# Antibody substitutions against a carboxymuconolactone decarboxylase family protein

The target is a carboxymuconolactone decarboxylase family protein from Alphaproteobacteria.

Target sequence: MTGFKIDAKARLSIELALTAGRRDPIFVRQQEKDAKALGMTGAEIDLARNGSSFDFQLSRAMALALSSNAENRERGMKAGLDAQACADIERIAASYINRSQLRSA

Starting antibody Fv, numbered sequentially along each chain: VH: QVQLQQSGPRLVRPSQTLSLTCAISGDSISELGYDWSWIRQSPSRGLEWLGRTDPNDPSRNKYAVSVESRITVNPDTSRNQFTLQLNSVTPEDTALYYCARGLALIYLPDIFLYWGQGTLVTVSS VL: QSALTQPASVSGSPGQSITISCTGTSSDVGRGDNVHWYQQHPDKAPKVLLYEVSKRASGVSSRFSGSKSGNTASLTISGLQAEDQADYHCQSYDSSGRTVFGGGTKLTVL

Structure prediction before any mutation:
């Protein structure tokens, strides 16, 4: 099966997972408002912050984002993510790693 | 919650530069996954997107073809704001100007969730 | 030139269904799930109603639905109510990734 695209809900879910450890309450509240504005439920938001989703392909995408390695890439592709989607997920994750390093400085 | 507060002149003379500022509160302009646009509205042309800036990826910056020779949209991350400069204005530039915060998907920029309050700018002698 | 074509006005009576079209080309509307709809009441900024063709923003009634066929996206409002009277704008993108809007549709509820 093909066709997984990083739509708004997928992007916000991946971002929720990548930023789950942030303690900035202003950011956290705004991120939740953005997710809710696009129709995500409170349950979906809570799952995404724990790196999970009701959607299996999205769960594999979040696993790849949280740990960008060959095993998780292969699991994502077996779940139906194509190579471009995996590369895009890895690029999103890398941006958040770079951002975290700059904030720590 | 994020808020976009616009400021700038409401009357500008022909041939001058129109400058507007959009100040952001409740979030940082440099957060990943968002872009920032100016959009104007007139009765004759409806909504017209003017240009976008992404402080985290300048390759996503684009301007509408109709204004690209006269427009600059600049982020100022230290002041948490972004600006519009539109040079050499004419009465055709009279419009209600909005700034907007867009959710920037990898494939689709500019899903505009939050808008400024609007600034009606009149260009006349 | 990638103006999207919307009817200038549409009207309906309470309880009816109405449809607003947004027609572009194969290089914009026809490319994928790349159409968004905004509702704008008088003296207010637009508010996202639907995104990615058919997905509803939070708080948007299931009376609002979206679809696309070929180069035309459609916004359908069923069970029309007085508060639906507003301007409706579609958005897509040109081949270079620039945002383009339709001309807007004024919906009148009679």
């Amino acid at each position: 099966m093909t066709g997984f695209k990083i739509d708004a809900k997928a992007r916000l879910s991946i971002e929720l997972a990548l930023t789950a450890g942030r303690r900035d309450p202003i950011f956290v509240r705004q991120q939740e408002k953005d997710a809710k504005a696009l129709g995500m439920t409170g349950a979906e938001i809570d799952l995404a912050r724990n790196g999970s989703s009701f959607d299996f392909q999205l769960s594999r995408a979040m696993a790849l984002a949280l740990s960008s390695n060959a095993e998780n890439r292969e699991r994502g592709m077996k779940a139906g993510l194509d190579a471009q989607a995996c590369a895009d997920i890895e690029r999103i994750a890398a941006s958040y790693i770079n951002r975290s390093q700059l904030r720590s400085a | 919650q994020v808020q976009l507060q616009q400021s700038g002149p409401r009357l500008v003379r022909p041939s001058q530069t129109l400058s507007l500022t959009c100040a952001i509160s409740g979030d940082s302009i440099s957060e990943l996954g968002y872009d920032w646009s100016w959009i104007r509205q007139s009765p004759s042309r409806g909504l017209e997107w003017l240009g976008r800036t992404d402080p985290n990826d300048p390759s996503r910056n684009k301007y509408a073809v109709s204004v690209e020779s006269r427009i600059t949209v600049n982020p100022d991350t230290s002041r948490n704001q972004f600006t519009l400069q539109l040079n050499s204005v004419t009465p055709e530039d009279t419009a209600l100007y909005y700034c907007a915060r867009g959710l920037a998907l990898i494939y689709l920029p500019d899903i505009f969730l939050y808008w400024g309050q609007g600034t009606l700018v009149t260009v006349s002698s | 030139q990638s103006a999207l074509t919307q009817p200038a006005s549409v009207s309906g009576s309470p309880g009816q269904s109405i449809t607003i079209s947004c027609t572009g080309t194969s290089s914009d509307v026809g490319r994928g799930d790349n159409v968004h709809w905004y509702q704008q009441h008088p003296d207010k900024a637009p508010k996202v109603l639907l995104y990615e063709v058919s997905k509803r923003a939070s708080g948007v009634s299931s009376r609002f639905s979206g679809s696309k066929s070929g180069n035309t996206a459609s916004l359908t409002i069923s069970g029309l109510q007085a508060e639906d009277q507003a301007d409706y704008h579609c958005q897509s993108y040109d081949s270079s990734g620039r945002t383009v809007f339709g001309g807007g549709t004024k919906l009148t509820v009679l």

Every structure and outcome here is a computed prediction, not an experimental measurement.

## Variant 1

Does heavy-chain S30W/L32E with light-chain E52N leave binding intact?

Prediction: No, it severely impairs binding.

In the starting design, heavy-chain Ser30 hydrogen-bonds through its backbone to target Arg99, and heavy-chain Leu32 rests against target Ser95, Tyr96 and Arg99. Light-chain Glu52 hydrogen-bonds to the target's Ala8 backbone. The variant cannot be placed reliably on the target, and no single substitution can be blamed.

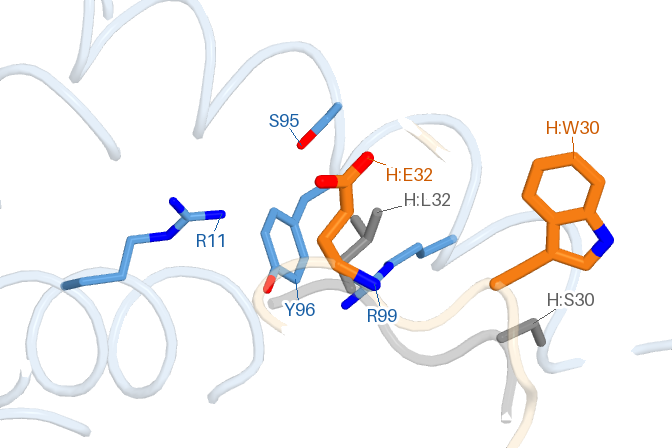
Heavy-chain S30W/L32E near target Arg11, Ser95, Tyr96 and Arg99, with old side chains gray, new ones orange and target residues blue. Dashes in these pictures mark polar contacts in a single prediction; the text follows the consensus of the predictions, so the two can differ.

## Variant 2

If we introduced light-chain K55N, should we expect the binder to improve?

Prediction: No, expect a steep decline.

Light-chain Lys55 forms a salt bridge with target Asp7. No dependable complex emerges with the shorter, neutral asparagine, suggesting that the way lysine presents its charge matters.

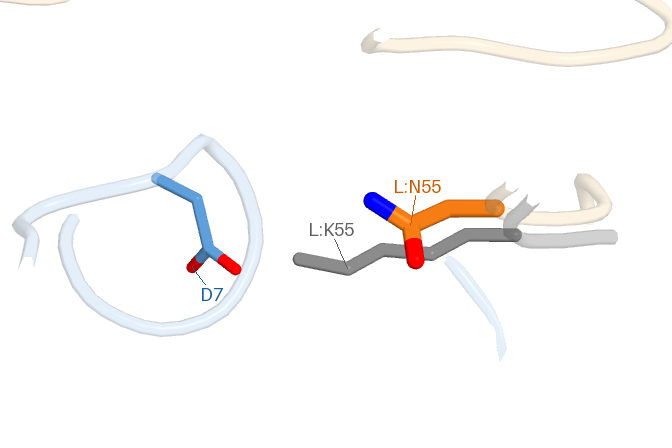
Light-chain K55N beside target Asp7.

## Variant 3

Would the heavy-chain L113W variant hurt the binder's grip on the target?

Prediction: Yes, it would greatly weaken binding.

Heavy-chain Leu113 makes a hydrophobic contact with target Leu38. Tryptophan is also hydrophobic, so its bulk may be the problem, although its position is too uncertain to show a clash.

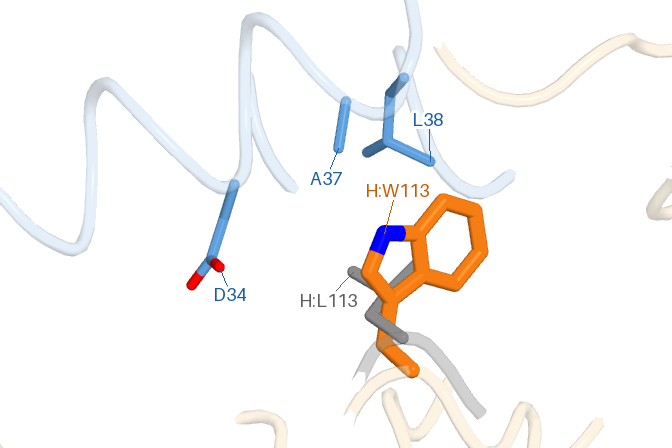
Heavy-chain L113W near target Asp34, Ala37 and Leu38.

## Variant 4

Would ordering heavy-chain E31W/G33K/L105D give us a better binder than we have now?

Prediction: No, a far worse binder.

Heavy-chain Glu31 pairs with target Arg22 and Arg103, salt bridges that tryptophan cannot make. Heavy-chain Gly33 grazes target Arg11 and Glu15, while heavy-chain Leu105 lies against target Asp7, Ala8 and Arg11. No clear binding arrangement remains, and lost salt bridges, crowding or lost packing could each contribute.

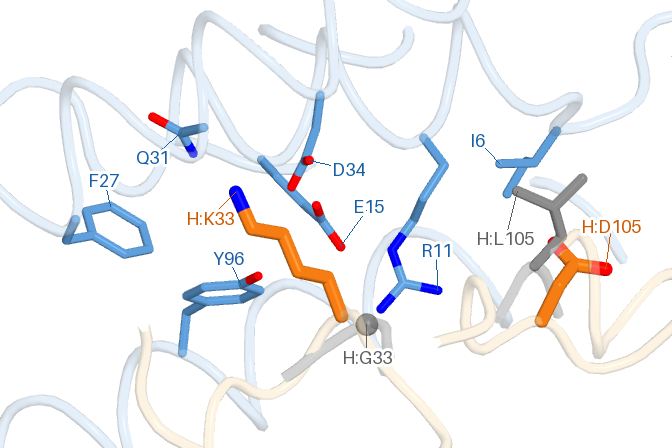
Heavy-chain G33K/L105D overlaid on the earlier design's pose, near target Ile6, Arg11, Glu15 and Asp34.

## Variant 5

Is it true that heavy-chain S30N with light-chain E52S/K55S would leave binding unaffected?

Prediction: No, binding would drop sharply.

Replacing light-chain Glu52 removes a potentially repulsive charge beside target Asp7, but also a hydrogen-bond partner for target Ala8. The new contacts are uncertain. Losing light-chain Lys55 may be enough to explain the drop, given variant 2.

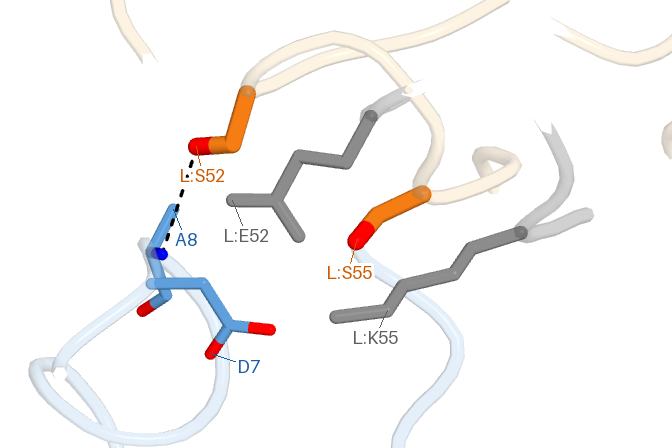
Light-chain E52S/K55S beside target Asp7 and Ala8.

## Variant 6

Does heavy-chain E31S/G33E/Y114N leave binding intact?

Prediction: No, it badly impairs binding.

Serine cannot reproduce the salt bridges of heavy-chain Glu31, and glutamate adds bulk and charge at heavy-chain position 33. Heavy-chain Tyr114 hydrogen-bonds to target Gln30 and Asp34, which asparagine may be too short to reach. Without a trustworthy complex, these explanations remain possibilities.

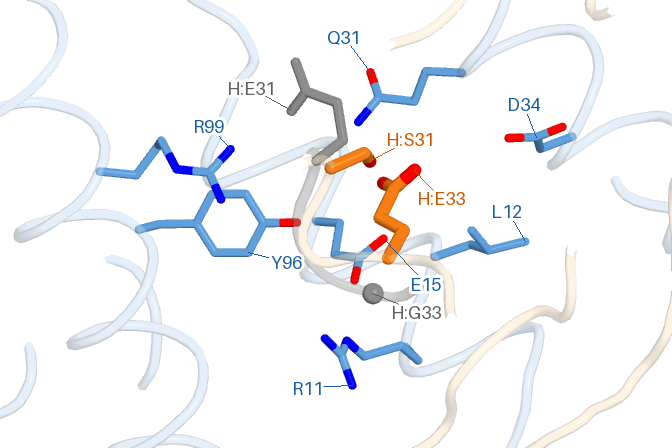
Heavy-chain E31S/G33E overlaid on the earlier design's pose, near target Arg11, Glu15, Tyr96 and Arg99.

## Variant 7

If we introduced light-chain K55R, should we expect the binder to improve?

Prediction: No, expect a large decline.

Arginine keeps the positive charge that pairs with target Asp7, yet the variant finds no convincing fit. Charge alone appears insufficient, and lysine's shape and reach may matter too.

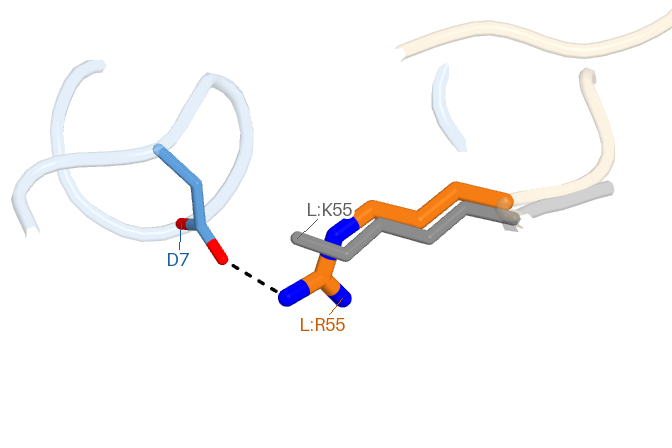
Light-chain K55R beside target Asp7.

## Variant 8

Would heavy-chain L103R/L105I with light-chain Y51T hurt the binder's grip?

Prediction: Yes, it would weaken binding drastically.

All three original residues touch target Ala8. Heavy-chain Leu103 also meets target Leu12, and light-chain Tyr51 both contacts target Leu38 and hydrogen-bonds to its backbone. Added charge and altered shapes may disrupt this largely nonpolar patch, but the variant's placement is unresolved.

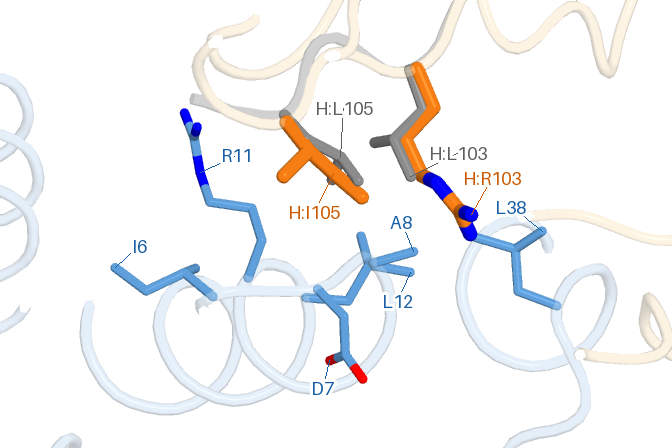
Heavy-chain L103R/L105I overlaid on the earlier design's pose, near target Ala8, Arg11, Leu12 and Leu38.

## Variant 9

Would ordering light-chain D28N give us a better binder than we have now?

Prediction: Yes, a better binder.

The substitution removes a negative charge with little change in size. Neither residue touches the target consistently, so contacts do not explain the gain. This variant becomes the best design so far.

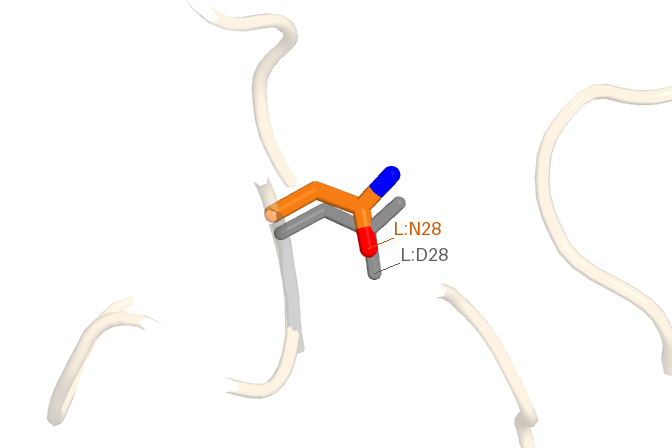
Light-chain D28N, with no target residue close enough to draw.

## Variant 10

Is it true that adding heavy-chain L32P/Y107D and light-chain D33N would leave binding unaffected?

Prediction: No, binding would rise greatly.

Heavy-chain Pro32 keeps leucine's packing against target Tyr96 and Arg99, loses Ser95, and adds a backbone hydrogen bond to Tyr96. Heavy-chain Asp107 gives up tyrosine's contacts with target Ile6 and Asp88. Light-chain position 33 has no lasting contact before or after.

Elsewhere, heavy-chain Tyr34 shifts its packing from target Asp34 to Glu15 and gains a hydrogen bond there, while heavy-chain Ala104 loses its backbone bond to target Arg11. The interface seems to resettle, and no substitution can take sole credit. All three carry forward.

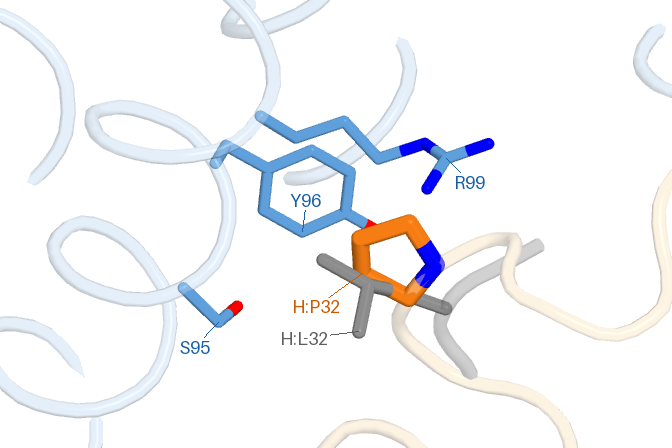
Heavy-chain L32P beside target Ser95, Tyr96 and Arg99.

## Variant 11

Does heavy-chain G26N/Y34A/L103F leave binding intact?

Prediction: No, it impairs binding.

Heavy-chain position 26 only brushes target Ile26 and Gln30 either way. Heavy-chain Phe103 extends leucine's packing to target Arg11 and Leu38, but heavy-chain Ala34 loses tyrosine's hydrogen bonds to target Glu15 and Asp34. That loss may outweigh the added packing, though the effects are not separated. The best design so far stands.

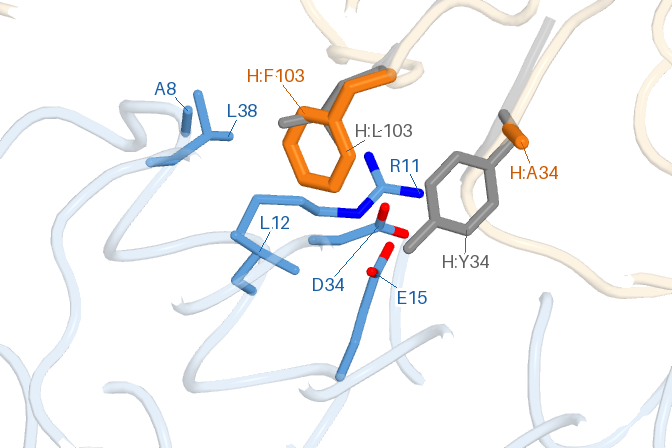
Heavy-chain Y34A/L103F near target Arg11, Leu12, Glu15, Asp34 and Leu38.

## Variant 12

If we introduced heavy-chain P32L/D35S with light-chain Y93L, should we expect the binder to improve?

Prediction: Yes, improvement expected.

Restored heavy-chain Leu32 regains target Ser95 and keeps the backbone bond to target Tyr96, so that bond does not require proline. The other two positions make no persistent target contact before or after. Heavy-chain Glu31 no longer sits near the like-charged target Glu15, while heavy-chain Ile106 loses target Ile92. The source of the gain is not isolated, and all three substitutions are kept.

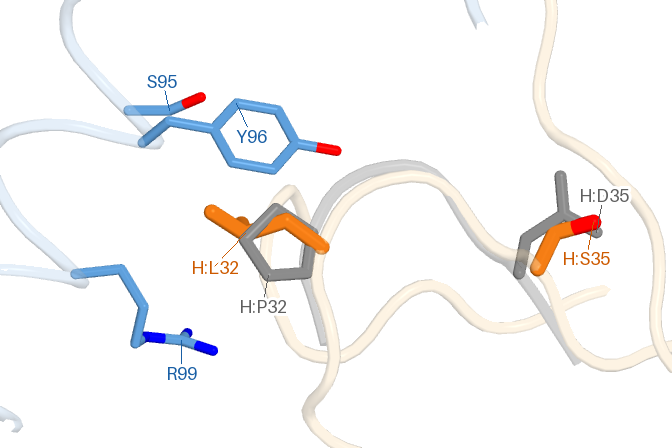
Heavy-chain P32L/D35S with target Ser95, Tyr96 and Arg99.

## Variant 13

Would the heavy-chain L32I variant hurt the binder's grip on the target?

Prediction: No, binding should hold about steady.

Isoleucine preserves leucine's packing and the backbone bond to target Tyr96, plausibly because their size and hydrophobicity are similar. Heavy-chain Ile106 regains target Ile92, while heavy-chain Glu31 loses its salt bridge to target Arg103. With no clear gain, leucine stays.

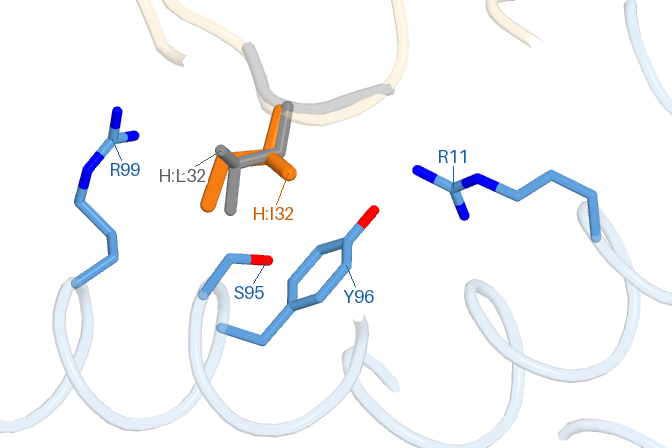
Heavy-chain L32I near target Arg11, Ser95, Tyr96 and Arg99.

## Variant 14

Would ordering heavy-chain R101Y/I106W/Y114L give us a better binder than we have now?

Prediction: No, a much worse binder.

Two partners of target Asp34 are replaced together: the salt-bridging heavy-chain Arg101 and the hydrogen-bonding heavy-chain Tyr114. Tryptophan also adds bulk where heavy-chain Ile106 meets target Asp88. Any of these changes could explain why no reliable complex emerges.

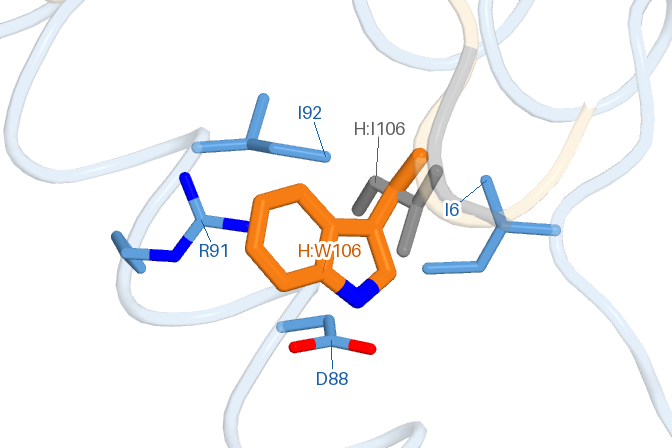
Heavy-chain I106W overlaid on the earlier design's pose, near target Ile6, Asp88, Arg91 and Ile92.

## Variant 15

Is it true that heavy-chain L32A with light-chain Y51V/E52K would leave binding unaffected?

Prediction: No, binding would fall steeply.

Lysine at light-chain position 52 might attract target Asp7. However, valine lacks the ring and hydroxyl that light-chain Tyr51 offers target Leu38, and alanine offers target Tyr96 less surface than heavy-chain Leu32. The bound arrangement is uncertain, so the effects cannot be untangled.

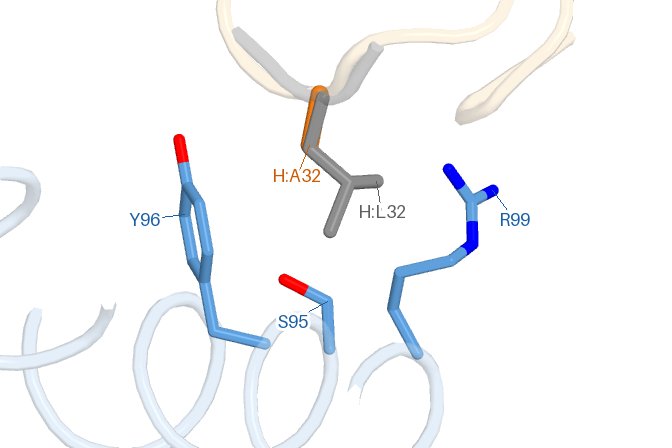
Heavy-chain L32A overlaid on the earlier design's pose, beside target Ser95, Tyr96 and Arg99.

## What this target wants from a binder

The best design overall is variant 12, predicted to bind far better than the start. It carries heavy-chain D35S/Y107D and light-chain D28N/D33N/Y93L.

Final sequence: VH: QVQLQQSGPRLVRPSQTLSLTCAISGDSISELGYSWSWIRQSPSRGLEWLGRTDPNDPSRNKYAVSVESRITVNPDTSRNQFTLQLNSVTPEDTALYYCARGLALIDLPDIFLYWGQGTLVTVSS VL: QSALTQPASVSGSPGQSITISCTGTSSNVGRGNNVHWYQQHPDKAPKVLLYEVSKRASGVSSRFSGSKSGNTASLTISGLQAEDQADYHCQSLDSSGRTVFGGGTKLTVL

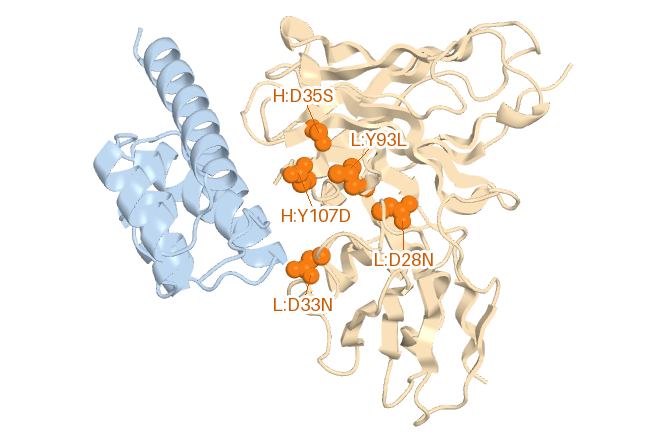
The final complex, with the target pale blue, the binder pale orange and side chains that differ from the start as orange spheres.

None of the five new residues contacts the target steadily, and only light-chain D28N is tested alone. The predictions thus favor preserving the main contacts while adjusting their surroundings.

On the heavy chain, they favor acidic Glu31 facing target Arg22 and Arg103, and basic Arg101 facing target Asp34. Heavy-chain Tyr34 and Tyr114 supply hydrogen bonds to target Glu15, Gln30 and Asp34 between them. Leucine or isoleucine suits heavy-chain position 32 against target Tyr96, while heavy-chain leucines 103, 105 and 113 cover target Leu12, Ala8 and Leu38. On the light chain, they favor aromatic Tyr51 against target Leu38 and Lys55 opposite target Asp7.

Most of these preferences are inferred from combined substitutions, which argue against stripping the polar partners of target Asp34 or adding charge near target Ala8 and Leu12. The clearest predicted warnings come from single changes: avoid tryptophan at heavy-chain position 113, and avoid replacing light-chain Lys55, even with arginine.